The target is protein ApaG from Bordetella parapertussis.

Target sequence: MSNRERPVKPYDLTVSVTPRYVPEQSDPSQQQYVFAYTVRITNTGSHPAQVISRHWIITDGEERVQEVRGLGVVGQQPLLAPGETFEYTSGCPLPTPIGTMRGTYHCVGENGIPFEVPIAEFLLAMPRTLH

Starting binder: MKKVFITFELLVRNSSTGDYVEIDGKTYYYEEQEIPVLSEKMLDAIKNLIREMVEEQFGDKIVKFKLKVEEVEN

Backbone model:
């Protein structure tokens, strides 16, 4: 008889993202809106795992889509022990004051098993000033 | 744990992504990174992921792809 408990995954990373608008690097008169996003990646699995590559899907306010693929994150391939967190901040320029990002990290577990980690869609938005 | 340098060279046709050097309508990419690894199995999986990333992004535009791995000496 199986009980309904779910086992802890051997390889699982959890991602949270905190975006913000960067007015000092933006120029709305030139249609340049720069956002920073801080990513926290936590190993919620039971074995070490490593982030190897990223895939970002970036959509601006006019529904133009750009895809970015690259090796690592901020020039690194963090190898995370269970419970360990890696945090980084990167930038995303948009031609509109609003847009979204979503994506995937491609990872490898300690035993050589590849796995993907989804990055849930998040909003990039310039704050509005109410009058 | 040990560290390796992974180097890849990639020549693709009709690409305009990122920093590149264009030669005869082709784009040349070169990158090297130092990567920690725990085992040979893990290293093999990392190399396969890199190959998959390149194939997904460029596909039939790939003219030449070379992936090289060197251990970091202590």
């Amino acid at each position: 008889m199986s009980n309904r408990e779910r086992p802890v995954k051997p390889y699982d990373l959890t991602v949270s993202v905190t975006p913000r608008y960067v007015p000092e690097q933006s120029d709305p008169s030139q249609q340049q809106y720069v956002f920073a996003y801080t990513v926290r990646i936590t190993n919620t699995g039971s074995h070490p795992a490593q982030v190897i590559s990223r895939h970002w899907i970036i959509t601006d306010g006019e529904e133009r889509v750009q895809e970015v693929r690259g090796l690592g994150v901020v020039g690194q391939q963090p190898l995370l022990a269970p419970g360990e967190t890696f945090e980084y901040t990167s930038g995303c320029p948009l031609p509109t004051p609003i847009g979204t990002m979503r994506g995937t990290y491609h990872c490898v577990g300690e035993n050589g098993i590849p796995f993907e980690v989804p990055i849930a869609e998040f909003l990039l938005a310039m704050p509005r000033t109410l009058h | 744990m040990k560290k390796v340098f992974i180097t890849f060279e990639l020549l693709v046709r009709n690409s305009s992504t990122g920093d590149y050097v264009e030669i005869d309508g082709k784009t040349y990419y070169y990158e090297e990174q130092e990567i920690p690894v725990l085992s040979e199995k893990m290293l093999d999986a990392i190399k396969n992921l890199i190959r998959e990333m390149v194939e997904e992004q460029f596909g039939d535009k790939i003219v030449k792809f070379k992936l090289k791995v060197e251990e970091v000496e202590n």

All structures and effects on binding here are a prediction model's estimates, presumably reasonable but not measured.

The first variant puts glutamate in place of the binder's Lys26, serine in place of Gln33, isoleucine in place of Glu34 and glycine in place of Ala45. The bottom line is that predicted binding is about unchanged. The pose shifts: on the binder's third strand, Glu26 takes over Gln33's contacts with target Leu71 and Gln77, and Ile34 meets target Pro48, Leu79 and Ala81. Binder Pro36 loses its backbone hydrogen bond to target Gln50, so gains may offset losses. The starting design remains the baseline.

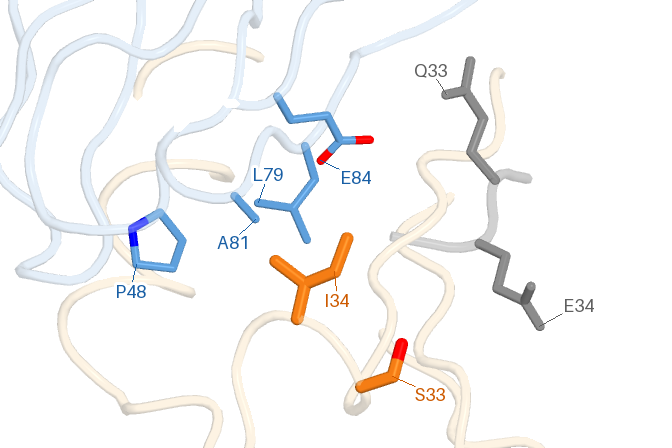
Isoleucine for Glu34 and serine for Gln33 near target Pro48, Leu79 and Ala81, with the old binder laid onto the new pose (old side chains gray, new orange, target blue). Here and below, any dashes link polar atoms that lie close in one sampled model; the text goes by what most predictions agree on, which may be fewer bonds.

With isoleucine in place of Met1, threonine for Pro36, phenylalanine for Met42 and tryptophan for Glu56, the design looks like a worse binder in the model. No reliable pose emerges. Losing helix residue Glu56's salt bridge to target Arg69 is one possible cost.

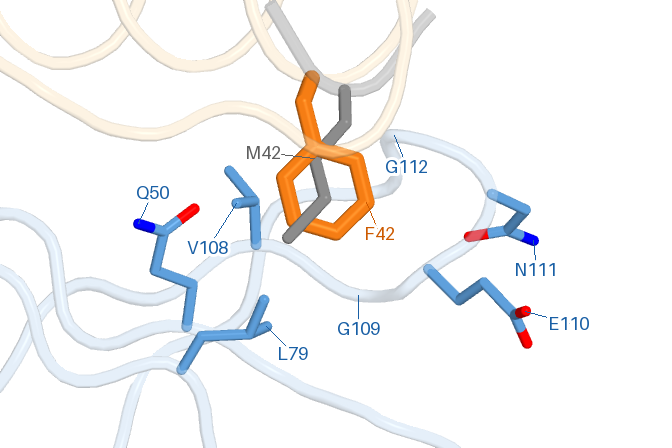
Phenylalanine for Met42, near target Gln50, Leu79 and Val108.

For valine in place of Glu32, lysine for Gln33 and alanine for both Met42 and Leu49, the computed outcome is a loss. The pose is uncertain, but alanine probably cannot cover the patch that Leu49 reaches from the helix: target Ile52, His106, Cys107 and Val108.

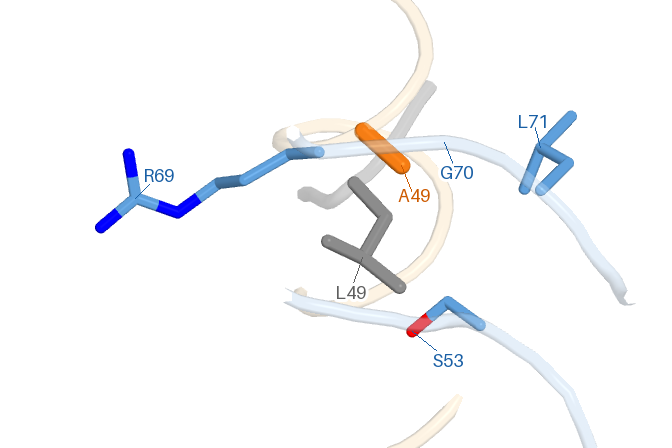
Alanine for Leu49, with the old binder overlaid on the new pose, near target Arg69 and Leu71.

The call on tyrosine in place of Phe5, lysine for Gln33, alanine for Met42 and leucine for Met53 is that predicted binding is roughly flat. Leucine might preserve Met53's hydrophobic contact with target Gly70 and Leu71, though there is no dependable pose to check.

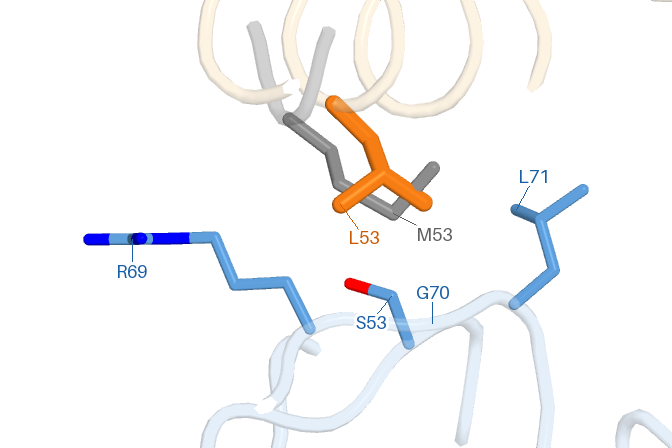
Leucine for Met53, near target Gly70 and Leu71.

Tyrosine in place of Met1 with alanine for Met53 is classed as affinity-reducing by the model. The binder's placement is unclear. Trimming Met53 plausibly uncovers target Leu71, but the loop mutation at position 1 may also contribute.

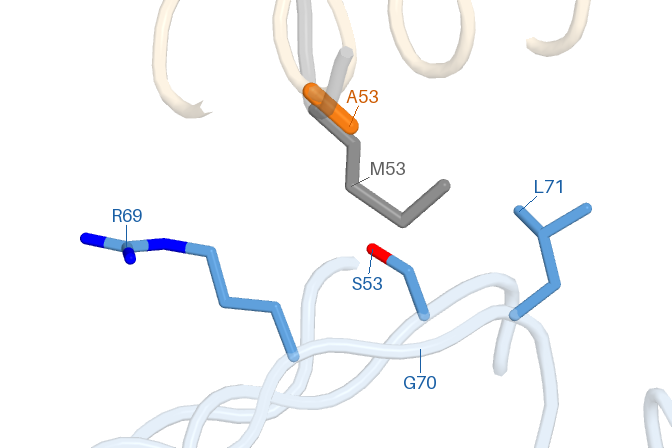
Alanine for Met53, near target Gly70 and Leu71.

With glutamine in place of Glu34, serine for Ile35, leucine for Pro36 and valine for Ile46, modelled binding is reduced. In the baseline, strand residues Ile35 and Pro36 lie against target Gln77 and Leu79, and helix residue Ile46 against target Ile52. Any of these contacts could suffer, but the new pose is unresolved.

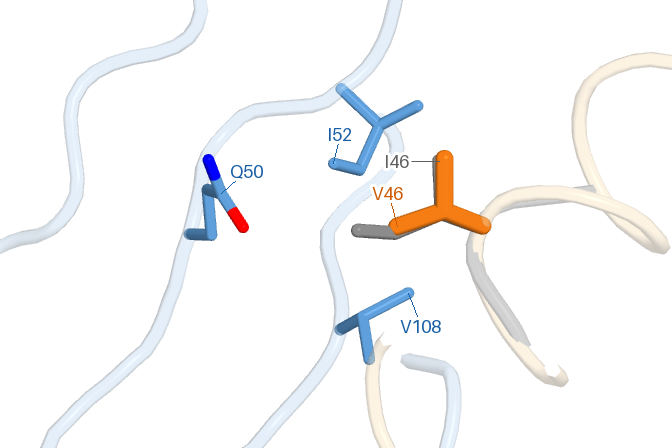
Valine for Ile46, near target Gln50, Ile52 and Val108.

The bottom line on valine in place of both Glu31 and Leu49 is greatly improved predicted binding. Val49 keeps target Ile52 while giving up leucine's other contacts, and Val31, on the third strand, only grazes target Leu71. Binder Gln33 now packs against target Gln77, and binder Met53 against target Ser53. The smaller side chain may let the helix settle, or removing a charge may help. Both mutations enter the baseline.

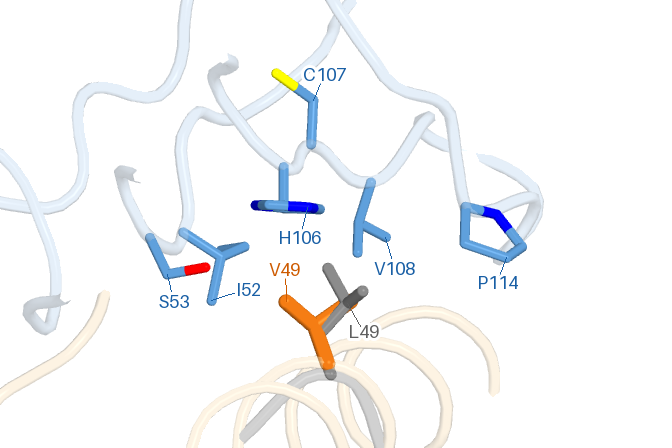
Valine for Leu49, near target Ile52, His106 and Val108.

The variant with glutamate in place of Gln33 and lysine for Glu56 looks weaker than this new baseline in the model. Position 33 loses its hydrogen bond to the backbone of target Gly75, and position 56 its salt bridge to target Arg69. Either loss could account for the drop.

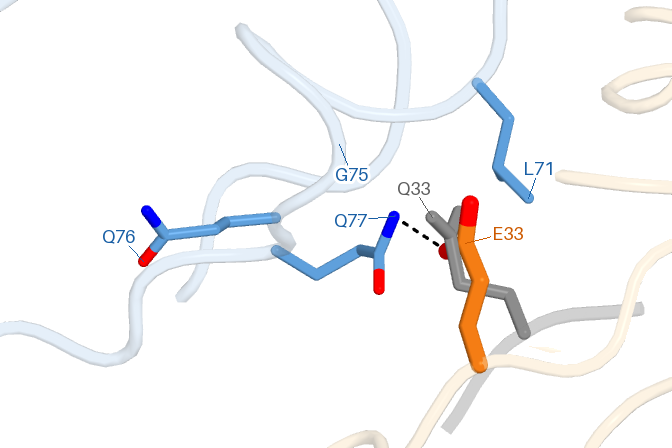
Glutamate for Gln33, near target Leu71, Gly75 and Gln77.

For lysine in place of loop residue Ser39 and leucine for helix residue Ala45, the predicted outcome is a large loss. There is no trustworthy pose, but Ala45 already sits against target Val108 and Gly112, so leucine may not fit.

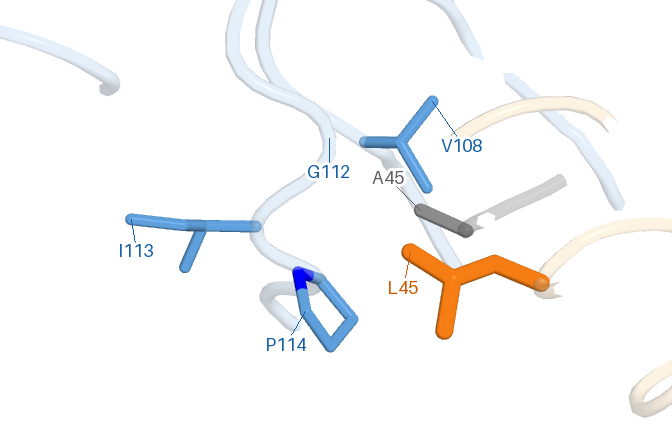
Leucine for Ala45, near target Val108, Gly112 and Pro114.

The call on alanine in place of Gln33, glycine for Ala45, lysine for Glu56 and glutamate for Gln57 is that predicted binding is up. Glu57 takes over the salt bridge to target Arg69, which may be why Lys56 is now tolerated. Ala33 gives up glutamine's hydrogen bonds. Gly45 makes little contact but perhaps lets the helix approach, since binder Met42 gains target Glu110 and binder Val49 gains target Pro114. All four mutations carry forward.

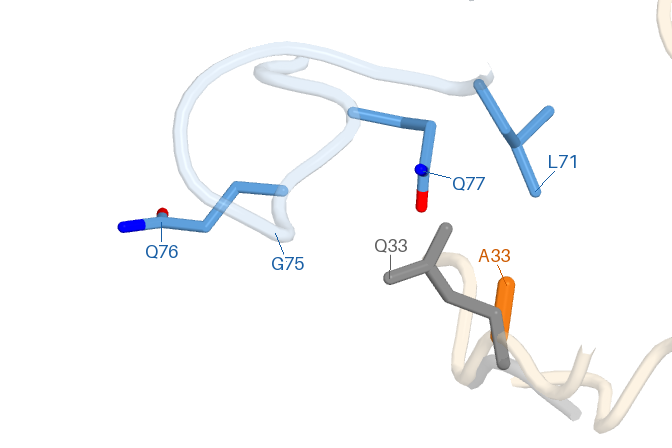
Alanine for Gln33, near target Leu71, Gly75 and Gln77.

Isoleucine in place of Leu38 with glutamine for Lys56 is classed as roughly neutral for predicted affinity. The loop residue at 38 trades target Pro48 and Leu79 for Glu110. Gln56 rests against target Arg69 as lysine does, suggesting that a positive charge there is dispensable. Neither mutation is kept.

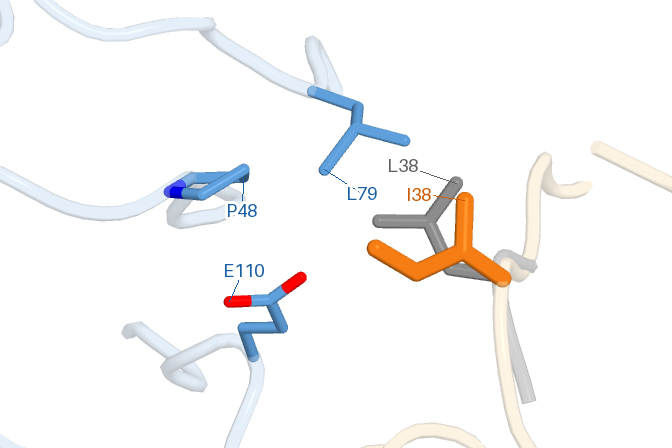
Isoleucine for Leu38, near target Pro48, Leu79 and Glu110.

With tyrosine in place of Lys41 and glutamine for Val49, both on the helix, computed binding is sharply reduced. Tyr41 largely loses lysine's contact with target Asn111 and Gly112. Gln49 gains a hydrogen bond to the backbone of target Cys107, which may not repay burying an amide beside target Ile52 and Val108.

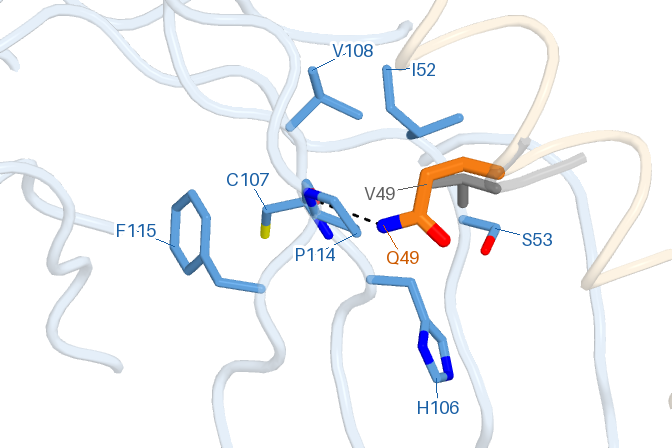
Glutamine for Val49, near target Ile52, Cys107 and Pro114.

The bottom line on serine in place of Met53 and tryptophan for Glu57 is much poorer predicted binding. The new serine hydrogen-bonds to the target's own Ser53 but abandons target Gly70 and Leu71. Tryptophan lies against target Arg69 without pairing its charge. Both exchanges probably give up more than they gain.

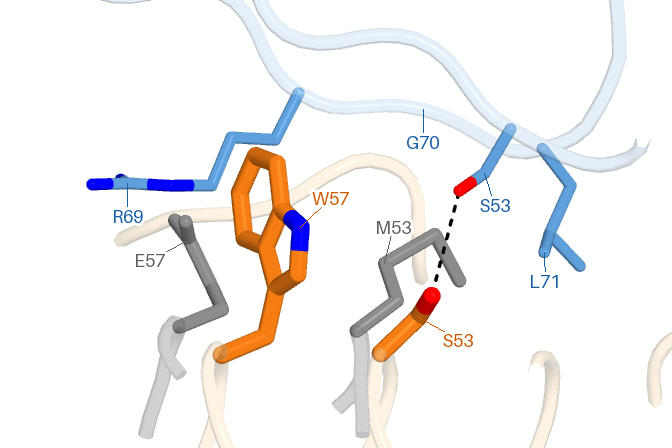
Serine for Met53 and tryptophan for Glu57, near target Ser53, Arg69 and Leu71.

With tyrosine in place of Val31 and leucine for Ile46, the modelled binder looks neither better nor worse. Tyr31 reaches target Leu71 and Leu46 keeps target Ile52, but binder Lys41 and Met42 lose target Asn111 and Gln50, respectively. The trade seems even, and the baseline stands.

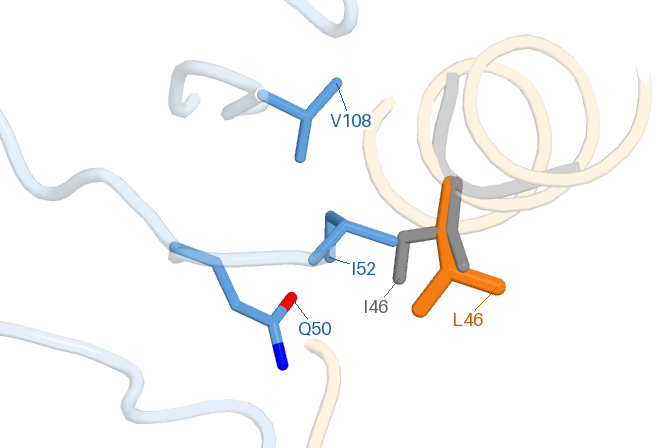
Leucine for Ile46, near target Gln50, Ile52 and Val108.

For leucine in place of Glu34, tyrosine for Ile35, isoleucine for Leu38 and tryptophan for Lys56, the expected outcome is a large loss. The aromatic rings might crowd target Gln77 and Arg69, but without a credible pose the contacts cannot explain the result.

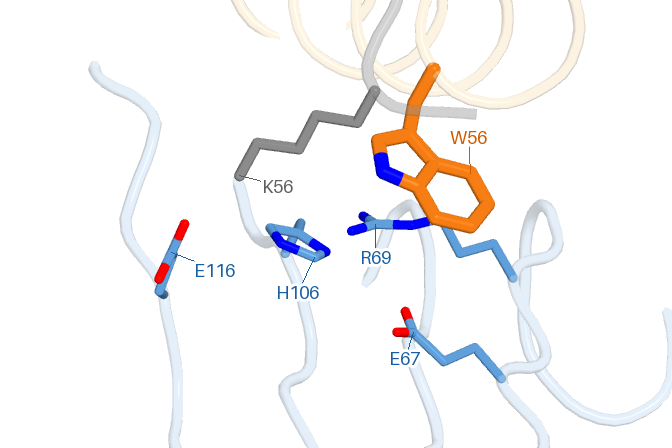
Tryptophan for Lys56, near target Glu67, Arg69 and His106.

The call on aspartate in place of Asn14 and glutamine for Met42 is that predicted binding is down. Loop position 14 makes no lasting contact either way. Met42 spreads across target Gln50, Leu79, Val108, Gly109 and Glu110, whereas glutamine only hydrogen-bonds to Gln50 and touches Glu110. Lost nonpolar packing is the likelier cause.

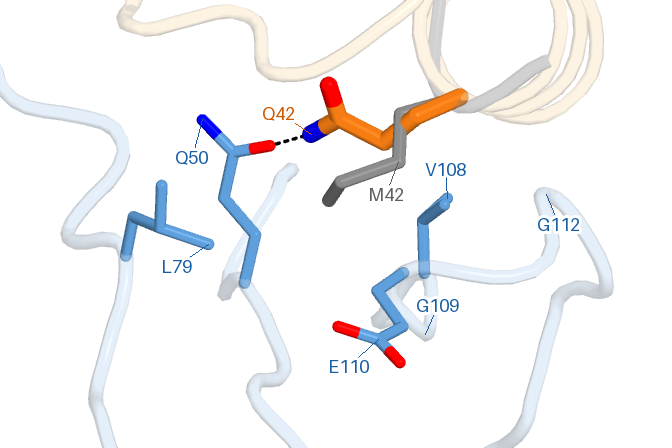
Glutamine for Met42, near target Gln50, Leu79 and Glu110.

Glutamate in place of Met42 with arginine for Ile46 is classed as strongly affinity-reducing by the model. The pose is indeterminate, but both mutations put charges on the helix face that covers target Ile52 and Val108, where shedding water should be costly.

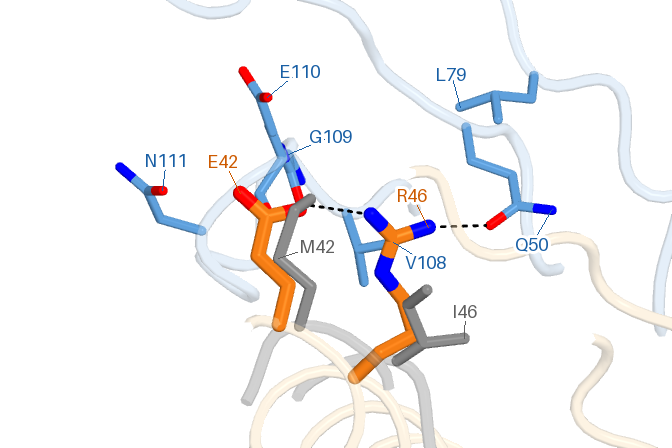
Glutamate for Met42 and arginine for Ile46, with the old binder overlaid on the new pose, near target Gln50, Val108 and Glu110.

With valine in place of Tyr30 and isoleucine for Glu34, predicted binding is enhanced. On the third strand, position 30 still has no stable target contact, and position 34 still only brushes target Gln77. Binder Met1 gains packing against target Leu79, and binder Glu57 against target Arg69. The mutated residues' own contacts do not explain the gain, which may be indirect. Both join the baseline.

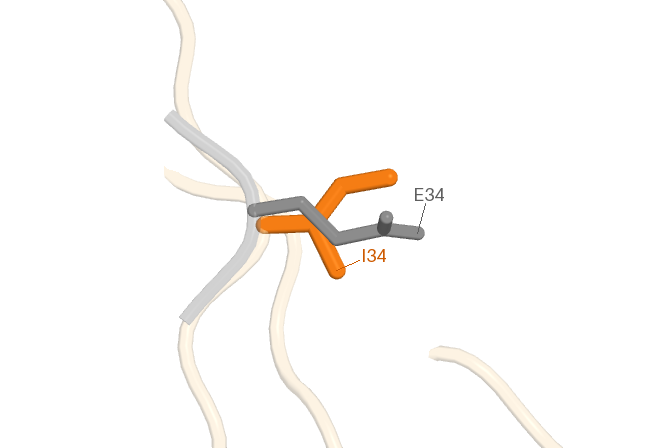
Isoleucine for Glu34, with no target residue close enough to draw.

The bottom line on asparagine in place of Ile35, tyrosine for Leu38, methionine for Ile46 and valine for Ile50 is far poorer predicted binding. Tyr38 and Met46 keep their predecessors' partners, and Asn35 adds hydrogen bonds to target Gln50 and Gln77. However, binder Pro36 loses its backbone bond to target Gln50, and the shorter Val50 scarcely reaches target Leu71, losses that may outweigh the new bonds.

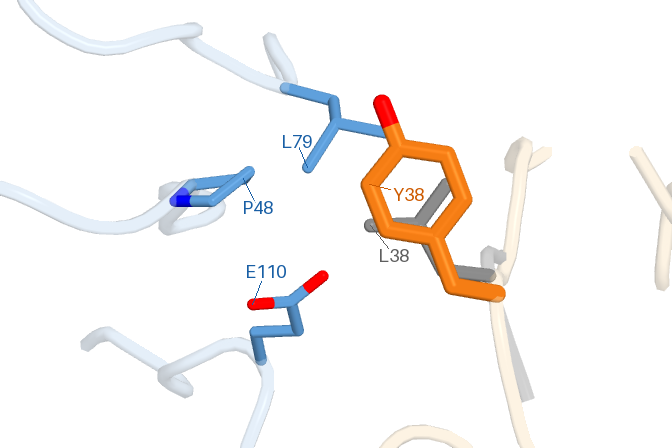
Tyrosine for Leu38, near target Pro48, Leu79 and Glu110.

The best design therefore carries Val30, Val31, Ala33, Ile34, Gly45, Val49, Lys56 and Glu57. It is predicted to bind far better than the start, with moderate confidence in the interface.

Final binder: MKKVFITFELLVRNSSTGDYVEIDGKTYYVVEAIIPVLSEKMLDGIKNVIREMVEKEFGDKIVKFKLKVEEVEN

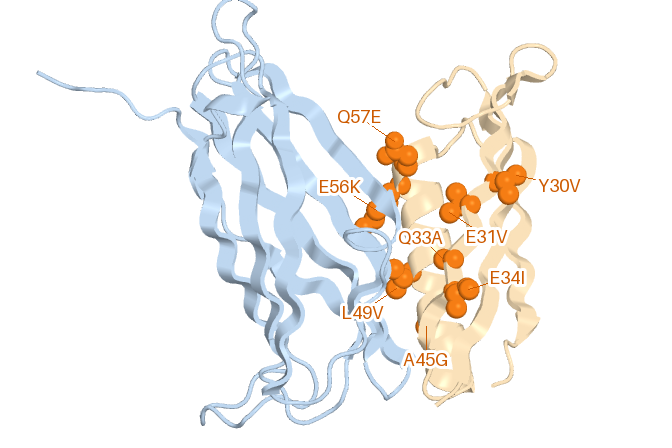
The final complex, with the target pale blue, the binder pale orange and side chains that differ from the start as orange spheres.

Against ApaG, the predictions favor a helix with a nonpolar face. Binder Met42 covers target Gln50, Leu79 and Glu110, binder Ile46 and Val49 meet target Ile52, and binder Ile50 and Met53 cover target Leu71. Position 45 does best kept small and position 49 as valine, while leucine seems tolerable at 46 and 53. Along the same helix, the favored designs keep Lys41 against target Asn111 and Gly112, and a glutamate at 56 or 57 to pair with target Arg69.

Beside the helix, the predictions favor nonpolar binder residues at 35, 36 and 38 against target Gln77, Leu79 and Pro48, with the backbone bond from Pro36 to target Gln50 intact. They disfavor polar or charged side chains on the nonpolar face, even ones that add a hydrogen bond, as well as bulk at 45 and very short side chains at 49 or 53. Because every variant combines mutations, these preferences for single positions remain inferences.